Interviewer: The target is a tyrosine-type recombinase/integrase from Acetobacteraceae, with this sequence: MAQSLPKGITYRGPLQYQWRVRARGVYANGVKDTLEEAVAARQDARQRINAGTWDDGQRLRSFTLARGLDYYEEHVLPHKEGGDKERSRLKTWREWHGGAKGREGDWLQYPMSSIMPDQIQAFIDERQRAGSGASTIRNCVAVLSAAFRNCRSRLHLDIPNPCLLVSLPPPPPPPPPPPPRHVTLPASDAVALLAACREGPDYLIHCVLIAIETAMRAGEIRRIQRSHVHKTHVHLPKTKNPRGGVVRARDVPLTEEAEGVISDAMKVISHRPDDWLFGDPGKRGEDGGFTESMLSNAFAAAVKRARGAGLTKSVRFHDLRHIAITELAKDHAGAMELAKLTGHKTLRVLTETYYNPTPLDQAAELRRRRAERKAREKAV

The starting minibinder is: MDDAVVRFAARFFRRLLRRGNLEGATQILEYLASRGVDDRTERMFRRILEASGNPEIARIFDELFRR

The predicted pose of the binder on its target:
Amino acid sequence: MAQSLPKGITYRGPLQYQWRVRARGVYANGVKDTLEEAVAARQDARQRINAGTWDDGQRLRSFTLARGLDYYEEHVLPHKEGGDKERSRLKTWREWHGGAKGREGDWLQYPMSSIMPDQIQAFIDERQRAGSGASTIRNCVAVLSAAFRNCRSRLHLDIPNPCLLVSLPPPPPPPPPPPPRHVTLPASDAVALLAACREGPDYLIHCVLIAIETAMRAGEIRRIQRSHVHKTHVHLPKTKNPRGGVVRARDVPLTEEAEGVISDAMKVISHRPDDWLFGDPGKRGEDGGFTESMLSNAFAAAVKRARGAGLTKSVRFHDLRHIAITELAKDHAGAMELAKLTGHKTLRVLTETYYNPTPLDQAAELRRRRAERKAREKAV
Amino acid sequence: MDDAVVRFAARFFRRLLRRGNLEGATQILEYLASRGVDDRTERMFRRILEASGNPEIARIFDELFRR
């Protein structure tokens, strides 16, 4: 205190520079280790008060964990895919006793800002002792962390996130690759399966036919837009992946058969308010399209109906892509062409799984192509 | 039988014949015969078969759809 200090700063001892500010009827203060930090903190507080974003300590102390979880469930979860699973995990937290300290006073009624990392760590340790898997524990903590993050950002509450300082069990090692799934579908079973698909939702048979003829993924079929269907290809624009990535744009080349099945779907499926062939993939209910879970479930039901009529194989919708790629590989000379057609980023999966010609096969194909070229040259 | 299913079966049948997969082609015919198909569908598959030139499958077709 011997020297003149900047406005609103008081030296209270080593590493104790108190800052204070009054603006727009709000009084704020704090303590920092250095003069520079205290000056910066005061300036930041003044800017936030003037912008109306400063967090009153009374608001912070009155904002309970219960209110934070309720806010997240009401205002954030309805806009997220997988919200039902997150609701279940929030219920887990609402039912948890809060550790030793939480048992004493109903931890849901404590200020959200008072929840400490050691309470969250106690939950983790209890669940590990009870035999819960690492993924289950990590997912529960992730939901709580998201609640803290969203309350802070959306409500402008200066609430530290206690979930950032816990020790989580490591994610399980990736499972060993399953044995290659060898799924063959006899021709009669394919026809019978399509007949069974007709008894399901109107979109199902069309999704199955498109998958068989194009090898498109379920997520790609969901995103077909009428205005992006062309005679020789379907354009799939870039989109955001709800899981935190970007689905890159690509063009799906169409055989005559693929063009036909997409054209038929466009004629049969009712017009929607937007350009989506199967409804808006970002919406639910009457205005939206099917989800990937709905498609998988509808397909599984059709397989079950077909099994009652003699179909013996267990087939998933995703298996249709593998079956389709296998068929396309028979028609194409090289893995690079096939990678382009199917949207694979690398050649490894294709060369190891679908395209593995012998030298004899390669020689036969070269001779066939040369003969065809010579025949075309003569016919002109 | 539904028109979309018939069109798929016909395309698949053509593809199997072109590739020489006679077992698969026979399976489609056996399925169609077991379910019963109208005269139009039967004629469609007969034309596909005649265009392919597969006498063994033609014999099987005649046996399955004999009146």

Designer: All structures and binding outcomes here are computed estimates, and none has been measured.

Interviewer: The first candidate makes the binder swaps V5Y, R15K and Q27I. What do the original residues touch?

Designer: In helix 1, V5 rests against the target's L194 and A195, and R15 forms a salt bridge with its E213. Q27, in helix 2, hydrogen-bonds to the backbone of target A187. The calculation strongly disfavors the candidate and finds no reliable binding arrangement. Tyrosine may be too bulky for valine's place, but any of the swaps could be responsible.

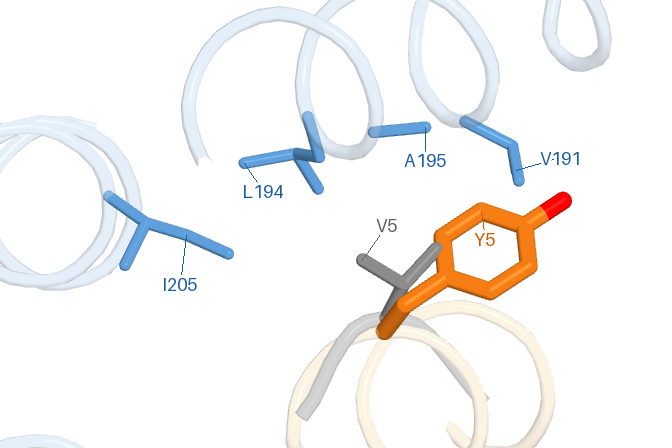
V5Y is overlaid on the earlier pose near target V191, L194, A195 and I205, with the old side chain gray, the new one orange and target residues blue. In every panel, a dashed line is a polar contact in that particular model; the text follows the consensus of the predictions, so the two can differ.

Interviewer: What about F12L, G36Q and F61H?

Designer: F12, in helix 1, lies against target A187, while the other two make no lasting target contact. Predicted affinity is much higher, and this becomes the parent sequence. L12 still meets A187, though Q27 loses its hydrogen bond and binder Y31 leaves target S188. Leucine may fit more comfortably there, but the contacts don't explain the gain or single out one swap.

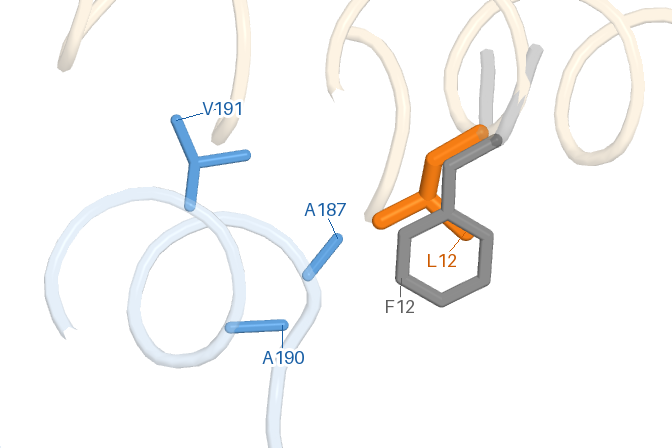
F12L is shown beside target A187, A190 and V191.

Interviewer: How does A4R fare?

Designer: A4, early in helix 1, only grazes the target's I205 and L209. The candidate scores level with the parent sequence and isn't kept. Arginine reaches target I205 and H206, hydrogen-bonding to the latter, but also approaches the target's positive R198. Repulsion may cancel the added contact.

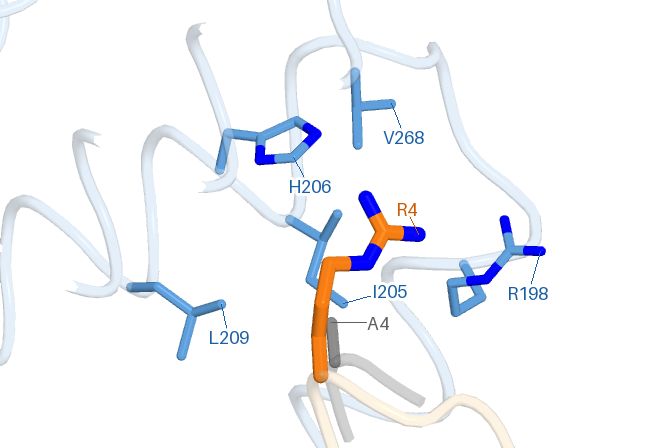
A4R is shown with target R198, I205, H206, L209 and V268.

Interviewer: Suppose we combine F8L, Q27Y and I28W.

Designer: F8, in helix 1, nestles among the target's A190, V191, L194, L209 and I212. Q27 now just brushes target P186, A187 and S188, and I28 leans on A187. This scores far below the parent sequence, with no dependable pose. Leucine may underfill the hydrophobic patch, or the new rings may crowd helix 2.

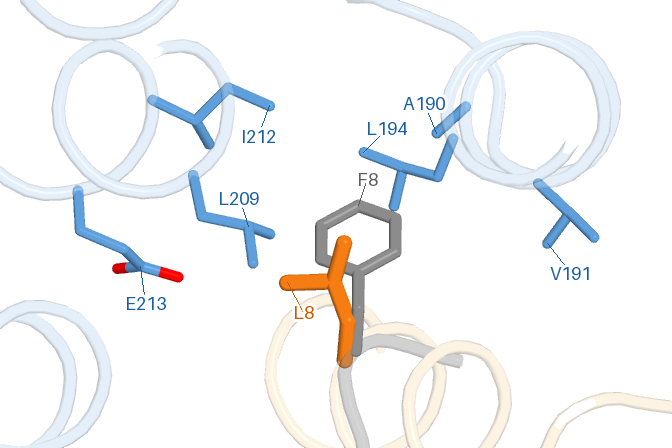
F8L is shown among target A190, V191, L194, L209, I212 and E213.

Interviewer: And R7S, R19T and Y31E?

Designer: In helix 1, R7 pairs with target D264, and R19 with target E327, near the like-charged K330. Y31, in helix 2, covers target V191 and A192. Predicted affinity falls sharply. Both salt bridges vanish, and E31 meets target S188 and V191. Q27 regains its hydrogen bond, but binder F8 and A9 lose V191. A charge beside that hydrophobic residue may be costly, though the lost bridges could matter too.

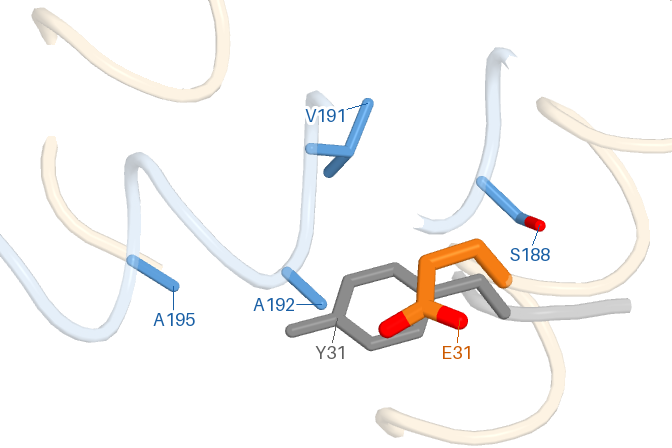
Y31E is shown near target S188, V191, A192 and A195.

Interviewer: What happens with R7P, R19K and Y31F?

Designer: These replace the same two bridging arginines and the tyrosine over target V191 and A192. The candidate is heavily disfavored by the calculation, and its placement is uncertain. Proline tends to disrupt helices, making R7P a plausible cause, but the two conservative swaps aren't cleared.

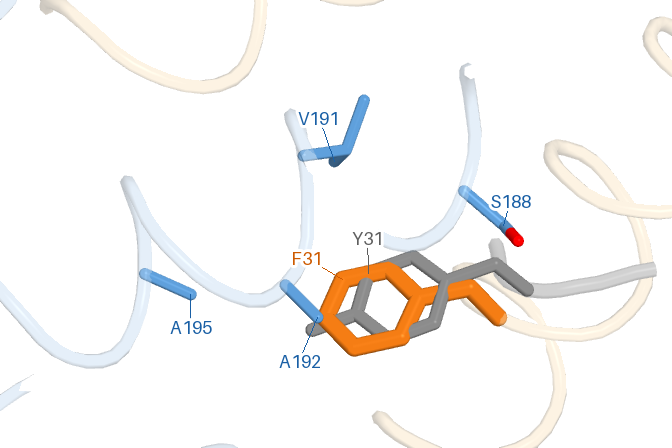
Y31F is shown near target S188, V191, A192 and A195.

Interviewer: What does A4I do?

Designer: It replaces the alanine that skims target I205 and L209. Predicted affinity rises, so I4 joins the parent sequence. Isoleucine settles against both residues, probably burying more hydrophobic surface without bringing a positive charge near target R198, as arginine does.

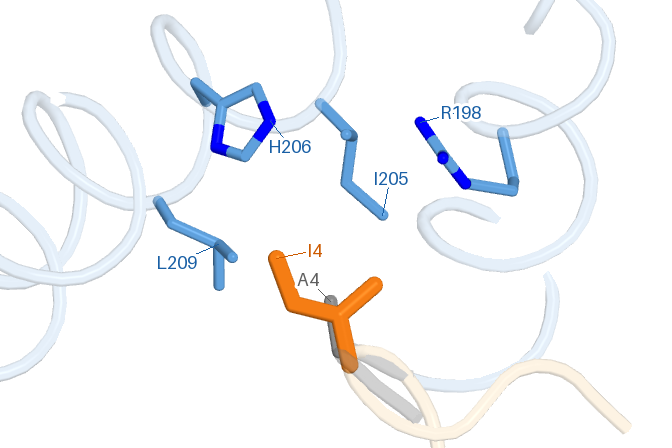
A4I is shown with target R198, I205, H206 and L209.

Interviewer: How about R35Q?

Designer: R35, in helix 2, has no persistent target contact. The calculation shows essentially no preference, and the parent sequence stands. Glutamine makes no lasting contact either, which likely explains the indifference.

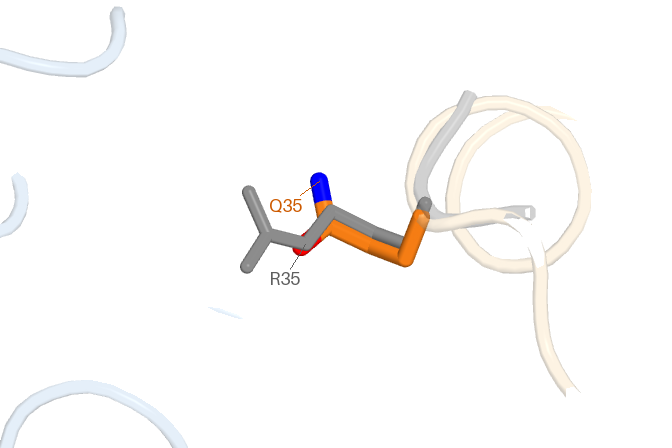
R35Q is shown with no target residue close enough to draw.

Interviewer: Take R15H, R19N and Q27I together.

Designer: The arginines bridge to target E213 and E327, while Q27 lightly touches target P186, A187 and S188. Predicted affinity is far lower, and no convincing pose emerges. Shorter, largely neutral side chains probably cannot sustain those bridges. However, Q27I also appears in the first candidate and may contribute to both losses.

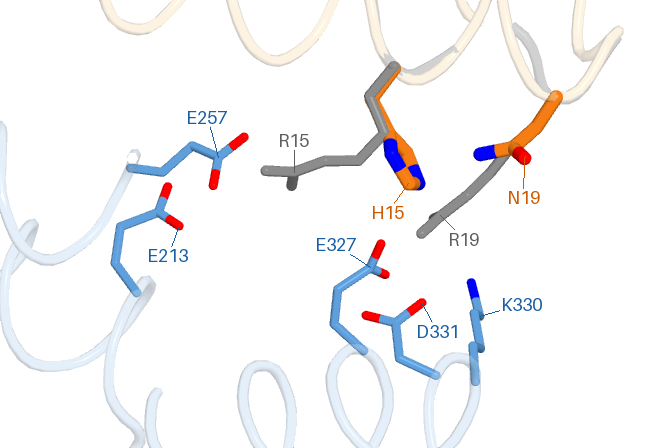
R15H and R19N are overlaid on the earlier pose near target E213, E257, E327, K330 and D331.

Interviewer: Where do R7K, F8D and R11K lead?

Designer: R7 pairs with target D264, and F8 fills the hydrophobic patch. R11, also in helix 1, bridges to target E213 and lies against E257. The candidate scores below the parent sequence. Neither lysine keeps its predecessor's bridge. D8 touches target L194 and pairs with R198, which binder D2 loses. Binder I4 shifts from target I205 to R198, and binder R18 gains a bridge to target E257. The new charge pairs probably cannot repay the lost hydrophobic packing.

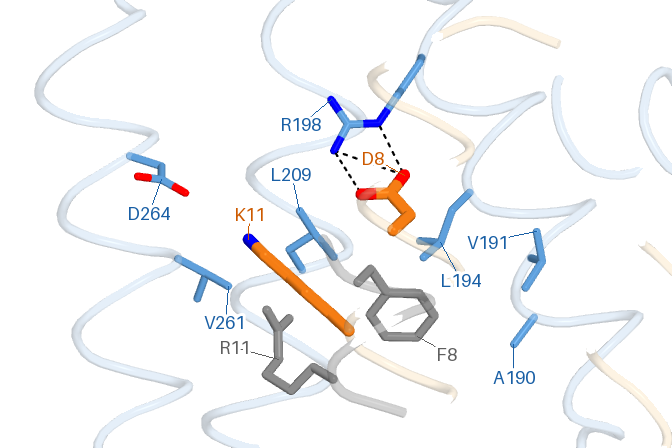
F8D and R11K are shown with target A190, V191, L194, R198, L209, V261 and D264.

Interviewer: What about L16Y alone?

Designer: L16, in helix 1, makes only glancing contact with target A187. The calculation disfavors the swap. Tyrosine rests more fully on A187, but binder F8 loses target I212. The larger ring may nudge the helix away from a more valuable contact.

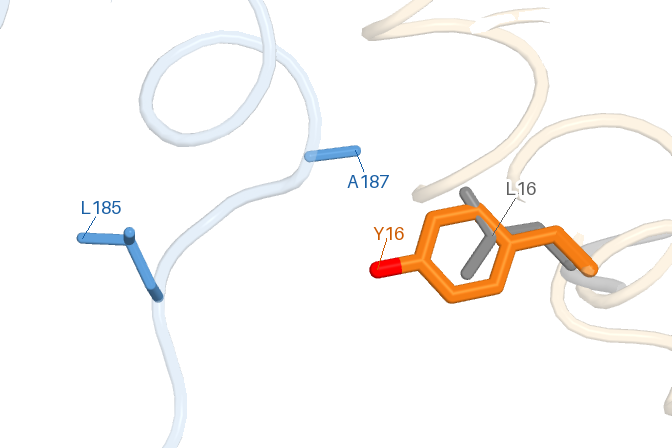
L16Y is shown beside target L185 and A187.

Interviewer: And F8M?

Designer: This removes the ring contacting target A190, V191, L194, L209 and I212. Predicted affinity is lower. Methionine keeps only L194 and L209, and binder I4 loses target I205. Because this swap stands alone, it suggests that hydrophobicity isn't enough here and that phenylalanine's broad shape matters.

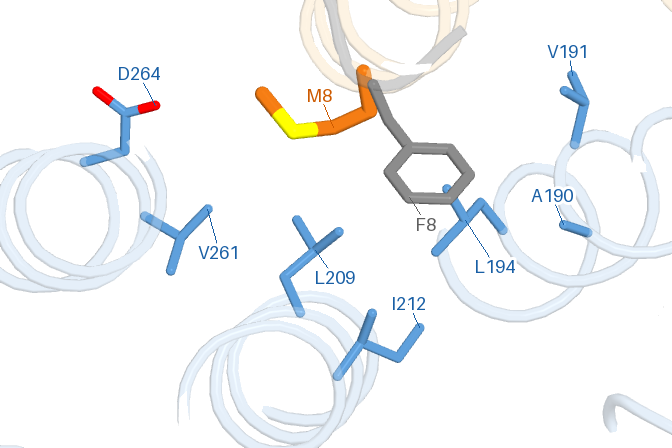
F8M is shown among target A190, V191, L194, L209, I212, V261 and D264.

Interviewer: How do R7E, N21D and Q36G compare?

Designer: R7 bridges to target D264, while the loop residues N21 and Q36 have no regular target partner. The candidate scores about even with the parent sequence and isn't adopted. None of the new residues holds a target contact. Unless the swaps offset each other, the R7 bridge seems dispensable, and Q36 probably isn't behind the earlier gain.

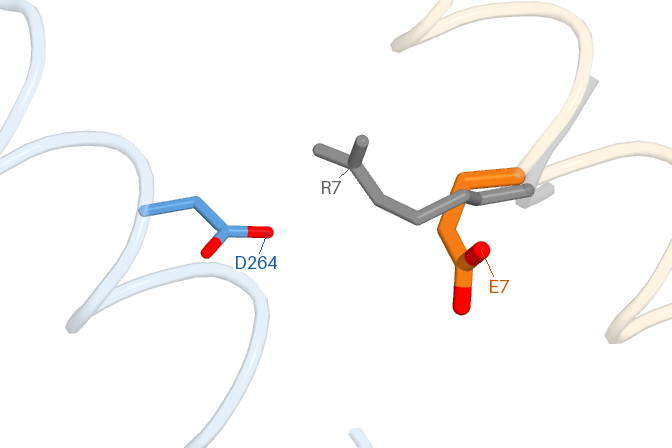
R7E is shown near target D264.

Interviewer: What comes of R11S, G24S and M44L?

Designer: R11 contacts target E213 and E257. G24, in helix 2, grazes target A187, and M44, in helix 3, has no stable target contact. The calculation favors this candidate, so all three swaps enter the parent sequence. S11 gives up the salt bridge and just brushes E257, S24 still grazes A187, and L44 gains no contact. Those contacts don't explain the improvement. Replacing glycine might steady helix 2, but no swap is isolated.

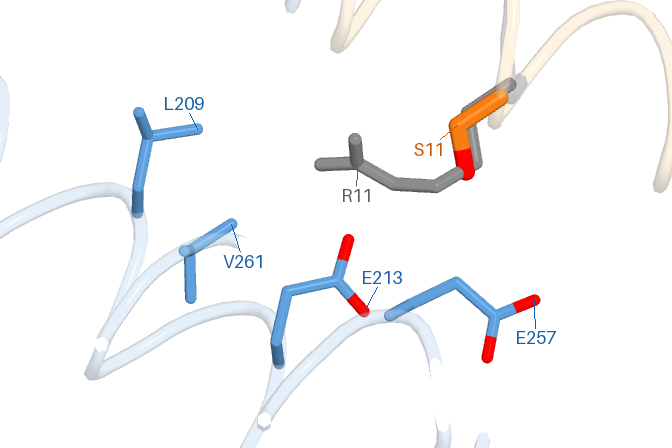
R11S is shown with target L209, E213, E257 and V261.

Interviewer: Which design is best overall?

Designer: The one carrying A4I, R11S, F12L, G24S, G36Q, M44L and F61H. Its modelled interface is confident, and its predicted affinity is far above the start's: MDDIVVRFAASLFRRLLRRGNLESATQILEYLASRQVDDRTERLFRRILEASGNPEIARIHDELFRR

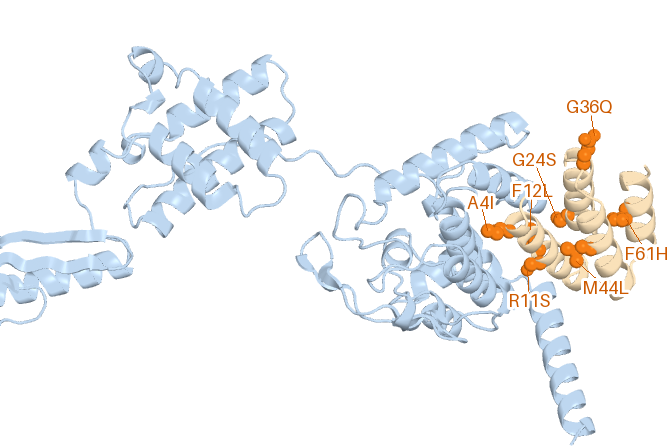
The final complex shows the target in pale blue, the binder in pale orange and side chains that differ from the start as orange spheres.

Interviewer: What does this target want from a binder?

Designer: The predictions favor a hydrophobic helix face centered on F8, whose ring spans the target's A190, V191, L194, L209 and I212. Around it sit compact nonpolar side chains: I4 on target I205, V5 on L194 and A195, A9 on V191, and L12 and I28 on A187. Binder Y31 covers target V191 and A192.

At the edges, the best design pairs D2 with target R198, R15 with E213 and R19 with E327, though none is tested alone. The bridges from binder positions 7 and 11 appear optional.

The predictions argue against replacing F8 or putting tyrosine at binder position 16, and arginine at 4 brings no gain. Combined swaps also suggest caution with proline in helix 1, bulky rings at 5 or 28, hydrophobic residues at 27, charge at 31, and loss of R15 or R19.